Fitting an antibody to a charged coiled coil

A helical surface crowded with glutamate, aspartate, arginine and histidine poses a chemical problem: its side chains are comfortable in water, so a binder that covers them must replace the partners they lose. The target here, a coiled coil domain-containing protein from Gammaproteobacteria, presents such a surface.

Target sequence: MSHEPFIEKLRAQLEEWDYQLDRFEHRVKDMSHDLQQKAGSKVDEFRSKRHELEHKIGELEKASERALDDLRDGVELAWNGLKTGFYAARSEFEKDEEDDKK

Starting antibody Fv: VH: EVQLLESGGGLVQPGGSLRLSCAASGFTFDYFAMSWVRQAPGKGLEWVSAIRSNGDDTYYADSVKGRFTISRDNSKNTLYLQMNSLRAEDTAVYYCAKGAYYAAYWGQGTLVTVSS VL: DIQMTQSPSSLSASVGDRVTITCRASQSIYSRLNWYQQKPGKAPKLLIYAASSLQSGVPSRFSGSGSGTDFTLTISSLQPEDFATYYCQQADFSSGFTFGQGTKVEIK

Folding the sequences together gives this model.
């Protein structure tokens, strides 16, 4: 099976993701109560999507050769959606944080 | 076949210093965070320190802050823990682990005994 | 600072029993909880990460559940090789990666 380097890179990216989410959660503790509640909902959403991605990676690790390309495409799509959604949400909270300080 | 081999443990007096090493193989070392976890004889696990894959960000348990320094040399696939100002409560088996948010693979541990 | 409390501290069980171990965090850790098994004289072994994800090579009789503050490790049918000490761990770099005190599972 030639997917081990791909799986290793995905698991490394999940570790980077966990770090970014952890830093975001720490900034949330310094936000207003309104922003803390909004951020909490987003954190829950991102953790749910991260859990789904881990499940897909697990499927990929166990997959037969015939299923590998379809599973790989699904993992890449889920990963790109998660990444894009997180950075968009973080950017919005950075704007809201600046407005809240005024 | 991830392998982690700790070394550098031994007997040291209070106030002394030791440097632990962990040789890593079987994975792409510079992709992953690494951590140290310790276990005092007959006690539970205690996280000690973690370092991000690029070596720039380091994290420490409160019990060791200011005394211990984690580092890595990605060209040598080696993780280090410099332990200064050692105390009796630092006596433990020290484990090297792959990962920070979860320790997927562990070494066999190296014993540090701090005693007069 | 996040405290992790495991329950029970020890238990005795027979081969084939369903075993449940709980872990409670002093504040929400979402799903950032891991479970480890440790046998005497050995390094710990990761069983479950992210609350419910089974580590590669771990038998399917092990499962994890929970989120927020309350988490459970379940062994559906205890085997002779499962007699060990089990630790939960929360994973938050700013609060440390705090372990529970452990649960010793002994043969009855």
């Amino acid at each position: 099976m030639s997917h081990e380097p791909f799986i290793e890179k995905l698991r490394a990216q999940l570790e980077e993701w966990d770090y970014q989410l952890d830093r975001f959660e720490h900034r949330v503790k310094d936000m207003s109560h309104d922003l803390q509640q909004k951020a909490g909902s987003k954190v829950d959403e991102f953790r749910s999507k991260r859990h789904e991605l881990e499940h897909k990676i697990g499927e990929l690790e166990k997959a037969s050769e015939r299923a590998l390309d379809d599973l790989r495409d699904g993992v890449e799509l889920a990963w790109n959606g998660l990444k894009t959604g997180f950075y968009a949400a973080r950017s919005e909270f950075e704007k809201d944080e600046e407005d809240d300080k005024k | 076949e991830v392998q982690l081999l700790e070394s550098g443990g031994g007997l040291v007096q209070p106030g002394g210093s030791l440097r632990l090493s962990c040789a890593a193989s079987g994975f792409t070392f510079d992709y992953f965070a690494m951590s140290w976890v310790r276990q005092a004889p007959g006690k539970g696990l205690e996280w000690v320190s973690a370092i991000r894959s690029n070596g720039d960000d380091t994290y420490y348990a409160d019990s060791v802050k200011g005394r211990f320094t984690i580092s890595r040399d990605n060209s040598k696939n080696t993780l280090y823990l410099q332990m200064n100002s050692l105390r009796a409560e630092d006596t433990a088996v020290y484990y090297c682990a792959k990962g920070a948010y979860y320790a997927a693979y562990w070494g066999q541990g190296t014993l540090v005994t701090v005693s007069s | 600072d996040i405290q992790m409390t495991q329950s029970p501290s020890s238990l005795s069980a027979s081969v084939g029993d369903r075993v449940t171990i709980t872990c409670r965090a002093s504040q929400s850790i979402y799903s950032r909880l891991n479970w480890y098994q440790q046998k005497p004289g050995k390094a710990p072994k990761l069983l479950i990460y992210a609350a419910s994800s089974l580590q590669s090579g771990v038998p399917s009789r092990f499962s994890g559940s929970g989120s927020g503050t309350d988490f459970t490790l379940t062994i559906s049918s205890l085997q002779p090789e499962d007699f060990a000490t089990y630790y939960c761990q929360q994973a938050d770099f700013s609060s440390g990666f705090t372990f529970g005190q452990g649960t010793k599972v002994e043969i009855k």

Every structure and every effect on binding here is computed, not measured. H: and L: mark the antibody's heavy and light chains, and residues without a prefix belong to the target. Numbering is sequential along each chain. Each round applies swaps to the parent, the best design so far.

1. Q: Is H:F32W/L:S31Y a gain or a loss for predicted binding? A: Seemingly a loss. H:Trp32 keeps the phenylalanine's packing against Glu8, Arg11 and Ala12 and adds a hydrogen bond to Glu8, while L:Tyr31 reaches His51. However, the backbone of H:Ala33 loses its hydrogen bond to Glu15, which may outweigh those additions.

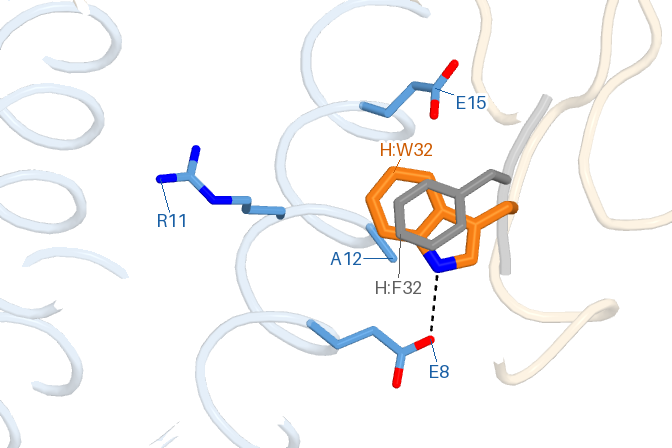
H:F32W beside Glu8, Arg11, Ala12 and Glu15, with the old side chain gray, the new one orange and target residues blue. Only one of the repeated predictions is pictured each time, with dashes for its possible hydrogen bonds; some don't hold up in repeat predictions, and the text doesn't count them.

2. Q: Is L:S52G beneficial, detrimental or neutral in the model? A: Neutral. The serine has no steady contact, and glycine only brushes His51. Nearby, L:Ser31 gains packing on Arg47 and L:Ser53 a hydrogen bond to His51, to no net advantage.

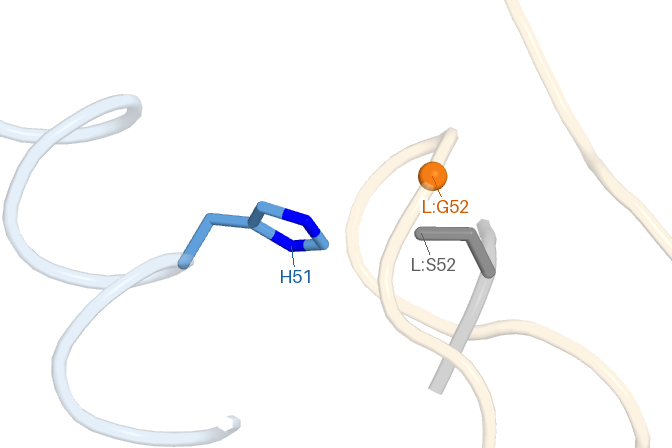
L:S52G beside His51.

3. Q: True or false: H:G99K/H:A100R is expected to outperform the parent. A: False, it falls far short. The original small residues in CDR-H3 just graze Glu15, and the variant cannot be placed reliably on the target. Positive charges look apt near a glutamate, but there may be no room for such long side chains.

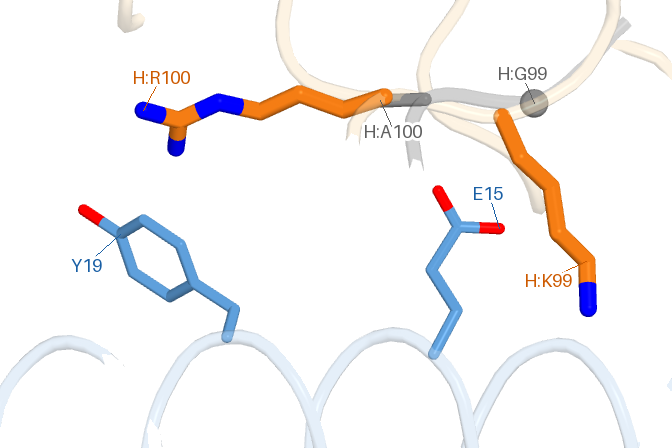
H:G99K/H:A100R with Glu15 and Tyr19.

4. Q: Is L:S53I/L:D92S predicted to improve on the parent? A: Yes, and it becomes the new parent. L:Ile53 packs against His51 and Glu54, which serine hardly reaches. L:Ser92 replaces an aspartate lying close to the like-charged Asp22 and hydrogen-bonds to that residue instead. Better packing and relief of repulsion are both plausible causes.

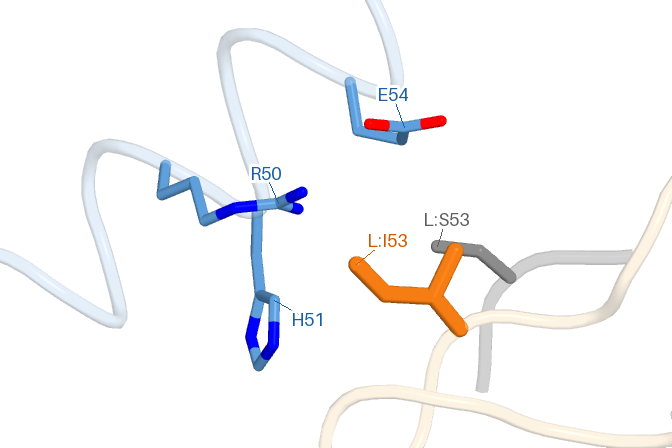
L:S53I among Arg50, His51 and Glu54.

5. Q: Does H:T28Y/L:Y30V damage the modelled interface? A: Yes, binding likely suffers badly. H:Tyr28 lies against Pro5 and Glu8 and keeps the backbone hydrogen bond to Glu8, but the threonine's side-chain bond is gone. L:Val30 only skims Glu25 and Val43, where tyrosine packs. Either change could be responsible.

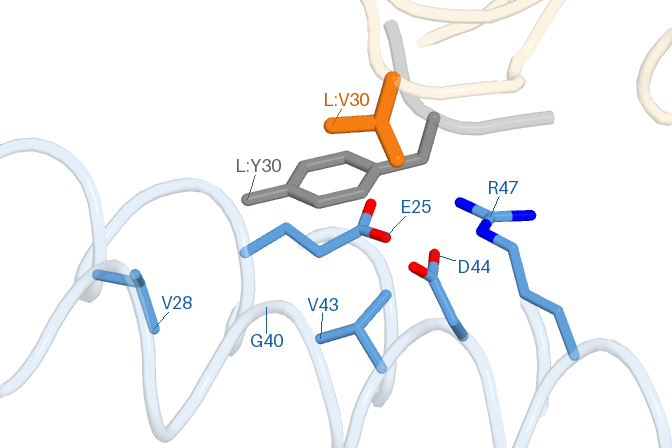
L:Y30V near Glu25, Val43, Asp44 and Arg47.

6. Q: Does L:F93R help or hurt predicted binding? A: Seemingly it hurts. Phenylalanine rests on Asp22 and Arg23. Arginine keeps the backbone hydrogen bond to Asp22 and adds a salt bridge there, but also brings its charge close to Arg23. Repulsion and lost packing probably cost more than the bridge earns.

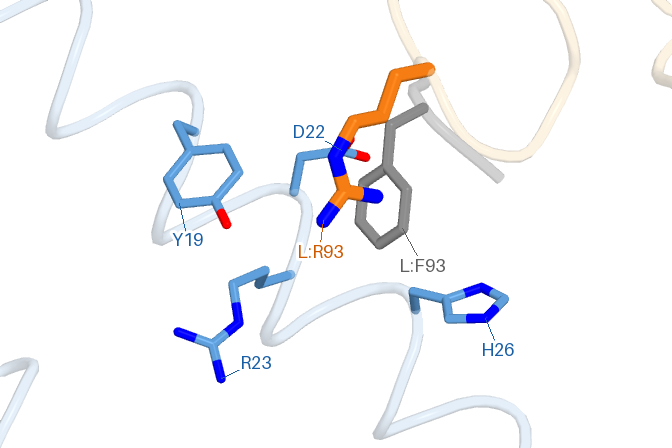
L:F93R among Tyr19, Asp22, Arg23 and His26.

7. Q: Which label suits the prediction for H:R52N/L:Y30W: beneficial, detrimental or neutral? A: Detrimental. H:Arg52 forms a salt bridge with Glu16 and lies against Tyr19, whereas the shorter, uncharged asparagine holds no steady contact. L:Trp30 extends the tyrosine's packing on Glu25 and Val43 to Val28 and Gly40. The missing arginine is the likelier cause, though it is not tested alone.

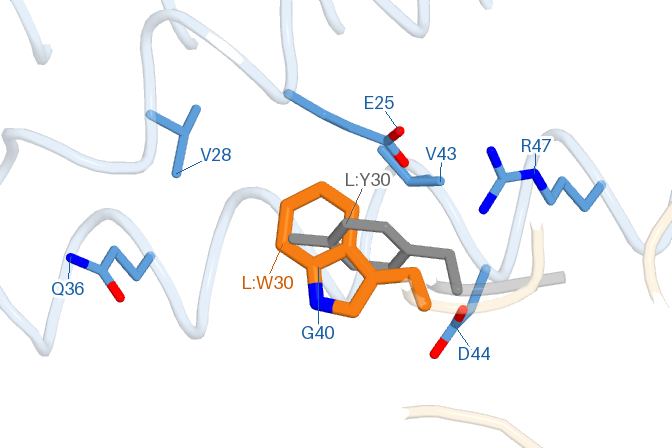
L:Y30W near Glu25, Val28, Gly40 and Val43.

8. Q: True or false: L:S52Y would beat the parent in predicted binding. A: False, the two roughly tie. Tyrosine packs on His51, which serine only brushes, yet bulk alone appears to earn nothing at this position.

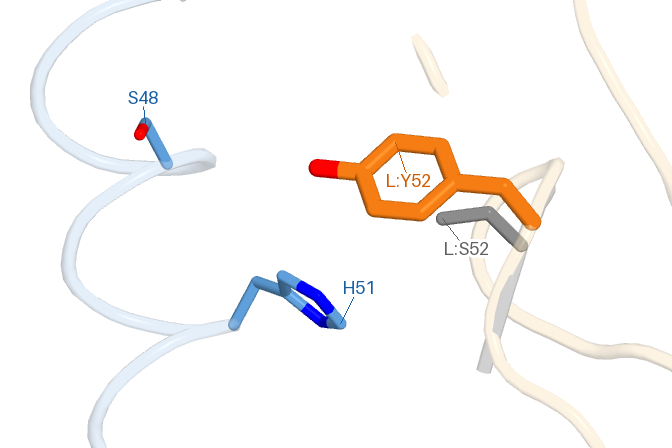
L:S52Y beside Ser48 and His51.

9. Q: Is H:Y31R/L:S92V a predicted improvement? A: No, a large step backward. H:Arg31 keeps the tyrosine's contact with Ala12 but loses its packing on Glu8, and forms no salt bridge. L:Val92 has no hydroxyl to give Asp22, so that hydrogen bond disappears. L:Tyr30 also shifts from Val43 to Arg47. The blame cannot be divided between the swaps.

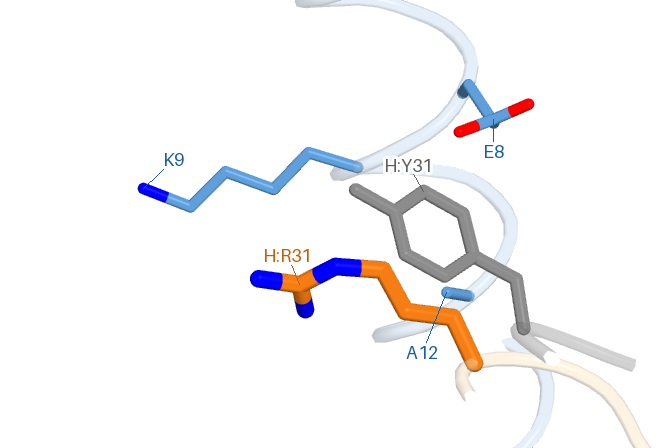
H:Y31R beside Glu8, Lys9 and Ala12.

10. Q: Is H:F27G/L:I53Q expected to harm the interface? A: Yes, binding likely suffers severely, and no trustworthy bound structure emerges. L:Gln53 replaces the isoleucine that packs on His51 and Glu54. H:Phe27 scarcely meets Glu8, but a phenylalanine here often supports CDR-H1 from within, so glycine might loosen the loop.

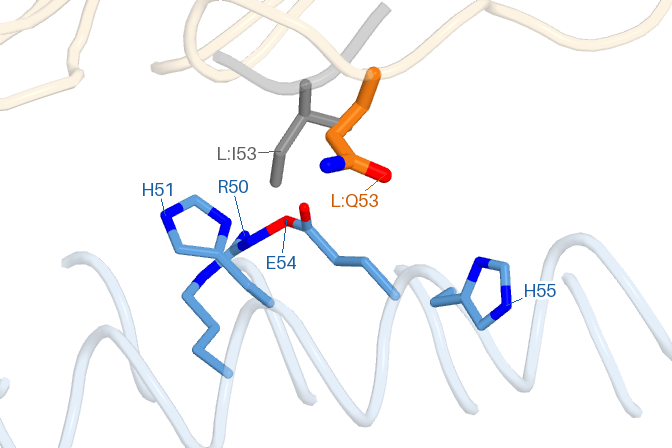
L:I53Q with Arg50, His51, Glu54 and His55.

11. Q: Would you expect a gain or a loss from H:T28G? A: Seemingly a large loss. The backbone still hydrogen-bonds to Glu8, but the threonine's hydroxyl bond is gone, as in round 5. This lone swap suggests that the short polar side chain matters, although glycine's flexibility may add to the cost.

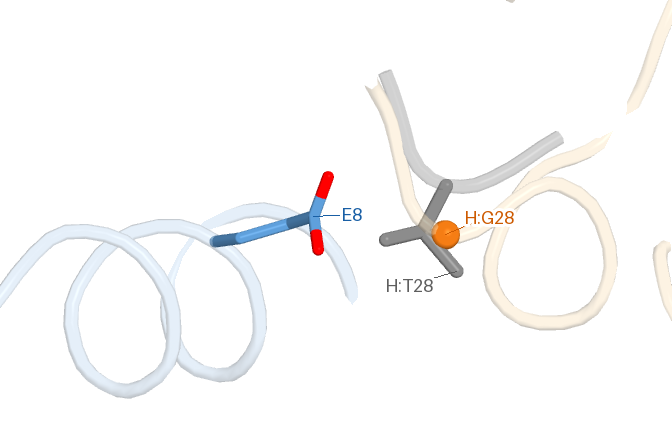
H:T28G beside Glu8.

12. Q: Does the model make L:Y30S beneficial, detrimental or neutral? A: Neutral. The ring's packing on Glu25 and Val43 gives way to hydrogen bonds with Glu25 and Arg47. Serine's hydroxyl apparently compensates, something the valine in round 5 cannot offer.

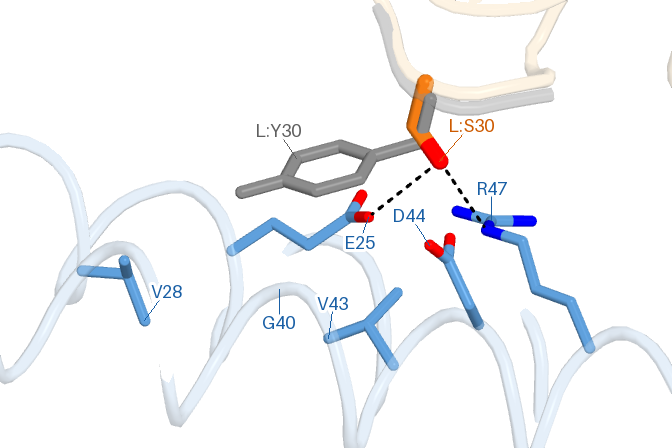
L:Y30S near Glu25, Val43 and Arg47.

13. Q: True or false: L:F93L/L:S94L is predicted to outdo the parent. A: False, they come out about level. L:Leu93 keeps the backbone hydrogen bond to Asp22 but gives up packing on Asp22 and Arg23. L:Leu94 loses the serine's hydrogen bond to His26 and covers Asp22, Arg23 and His26. The packing seems simply to move one position along.

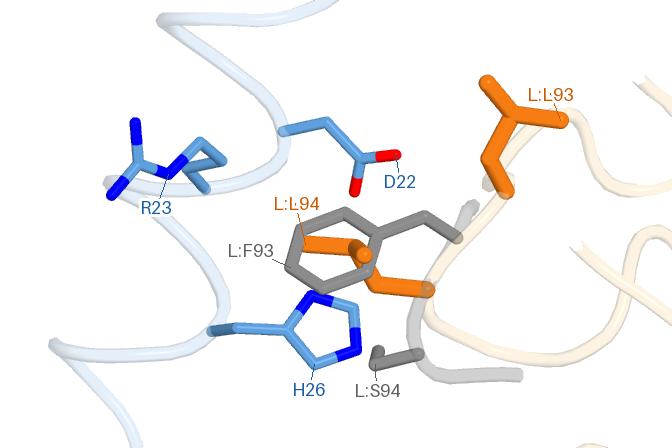
L:F93L/L:S94L beside Asp22, Arg23 and His26.

14. Q: Is L:S31A/L:S94L computed to bind better than the parent? A: Yes, an improvement, and both swaps carry forward. L:Leu94 again trades the His26 hydrogen bond for packing on Asp22, Arg23 and His26, now with L:Phe93 retained. L:Ala31 lightly touches Arg47, where serine has no steady contact. Leucine covering the carbon-rich parts of those side chains is a plausible explanation, but alanine may contribute too.

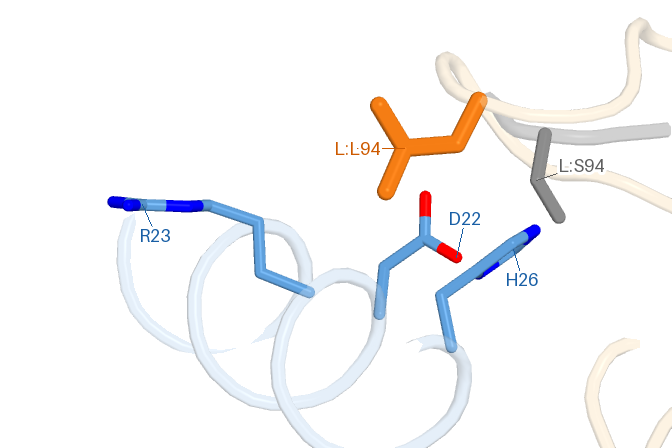
L:S94L beside Asp22, Arg23 and His26.

15. Q: Does L:S52D weaken the predicted interface? A: No, it likely benefits binding, and the variant becomes the parent. Aspartate hydrogen-bonds to His51 and His55, where serine only grazes His51. A carboxylate suits histidine's ring NH groups, which may explain why it does what glycine and tyrosine do not. The pose also shifts: H:Tyr101 gains packing on Glu15 and hydrogen bonds to the backbone of Asp18 and Tyr19, while L:Phe93 loses its backbone bond to Asp22 and L:Ile53 leaves His51.

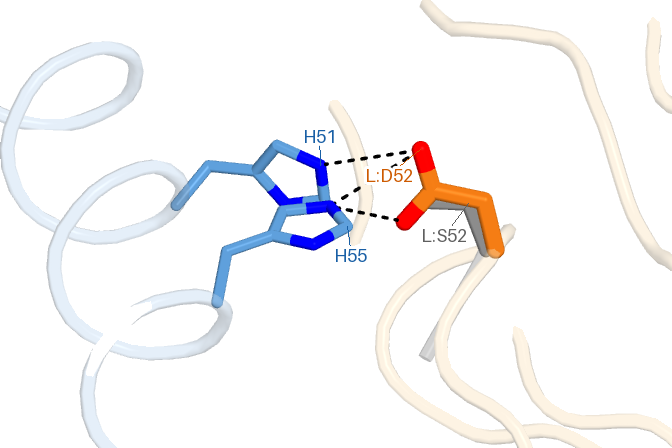
L:S52D beside His51 and His55, with the old binder laid onto the new pose.

16. Q: Is L:F93L a modelled gain or loss on this parent? A: Seemingly neither; a wash. Leucine packs on Tyr19 just as phenylalanine now does, so an aromatic ring appears unnecessary. H:Tyr101 loses its new contacts while H:Ala100 and H:Tyr102 gain others.

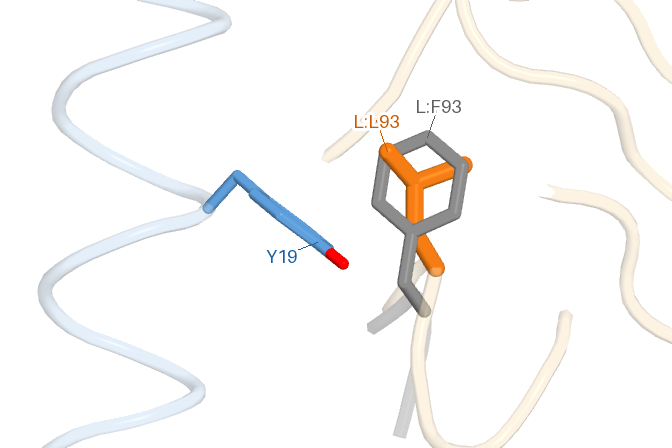
L:F93L beside Tyr19.

17. Q: Would you label the predicted effect of L:Y30P/L:Y49R beneficial, detrimental or neutral? A: Detrimental. In this parent L:Tyr30 packs on Val43, Asp44 and Arg47 and hydrogen-bonds to Asp44; proline only rests on Glu25 and Arg47. Framework residue L:Tyr49 hydrogen-bonds to Arg11 and Glu54, whereas arginine forms a salt bridge with Glu54 but sits near the like-charged Arg11. This echoes round 6, though proline may share the blame.

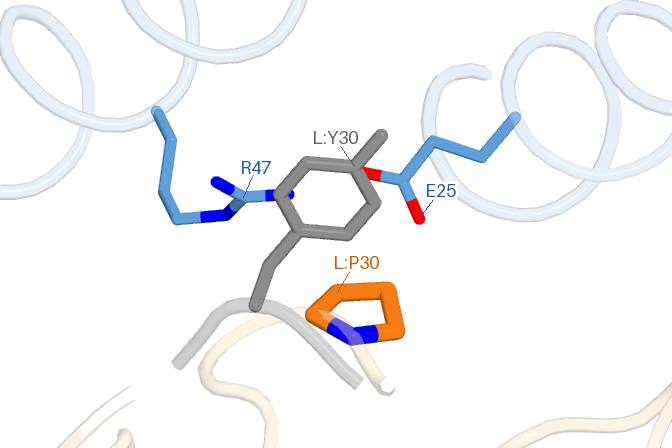
L:Y30P beside Glu25 and Arg47, with the old binder laid onto the new pose.

18. Q: True or false: H:Y101R/L:F93L would surpass the parent in the model. A: False, it underperforms by a wide margin. H:Arg101 forms a salt bridge with Asp22 and stays on Asp18, but loses the tyrosine's packing on Glu15 and Asp22 and its bond to the Tyr19 backbone. L:Leu93 packs on Tyr19 and Asp22. Since L:F93L alone is neutral, the loss points to H:Y101R.

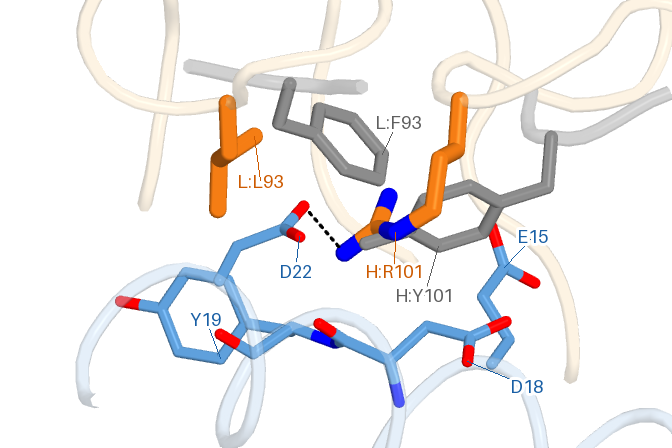
H:Y101R/L:F93L among Glu15, Asp18, Tyr19 and Asp22.

The best design comes from round 15 and carries L:S31A/L:S52D/L:S53I/L:S92 in place of Asp/L:S94L. Its modelled interface is confident, and it is predicted to bind far better than the start.

Final sequence: VH: EVQLLESGGGLVQPGGSLRLSCAASGFTFDYFAMSWVRQAPGKGLEWVSAIRSNGDDTYYADSVKGRFTISRDNSKNTLYLQMNSLRAEDTAVYYCAKGAYYAAYWGQGTLVTVSS VL: DIQMTQSPSSLSASVGDRVTITCRASQSIYARLNWYQQKPGKAPKLLIYAADILQSGVPSRFSGSGSGTDFTLTISSLQPEDFATYYCQQASFLSGFTFGQGTKVEIK

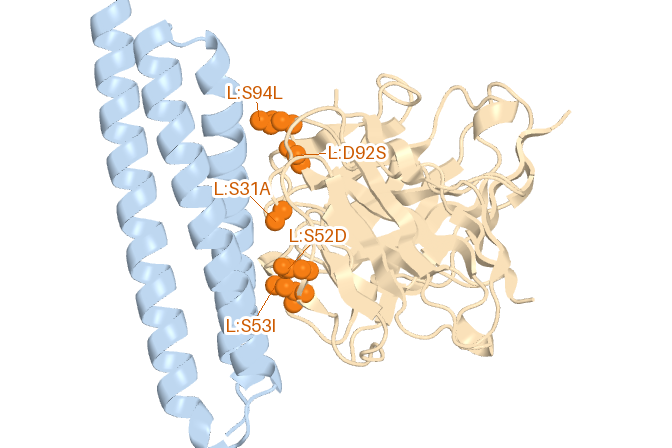
The whole final complex, target pale blue and binder pale orange, with side chains that differ from the start as orange spheres.

What does this target want? On the heavy chain, the predictions most clearly favor H:Thr28, with its hydroxyl on Glu8, and H:Tyr101, with its ring along Glu15, Asp18 and Asp22. Paired swaps also suggest keeping H:Tyr31 and H:Phe32 near Glu8, H:Arg52 against Glu16, and small residues at H:99 and H:100.

On the light chain, they favor a carboxylate at L:52 for His51 and His55 and a hydrophobic residue at L:93. With less certainty about individual credit, they favor a small hydroxyl at L:92 facing Asp22, alanine at L:31, aliphatic packing at L:53 and L:94, and tyrosine at L:49. Tyrosine or serine serves at L:30.

The predictions disfavor an acid next to Asp22, a positive charge near Arg23 or Arg11, and trading a well-seated aromatic ring for arginine. Acidic as this surface is, a new salt bridge does not appear to repay lost packing and hydrogen bonds.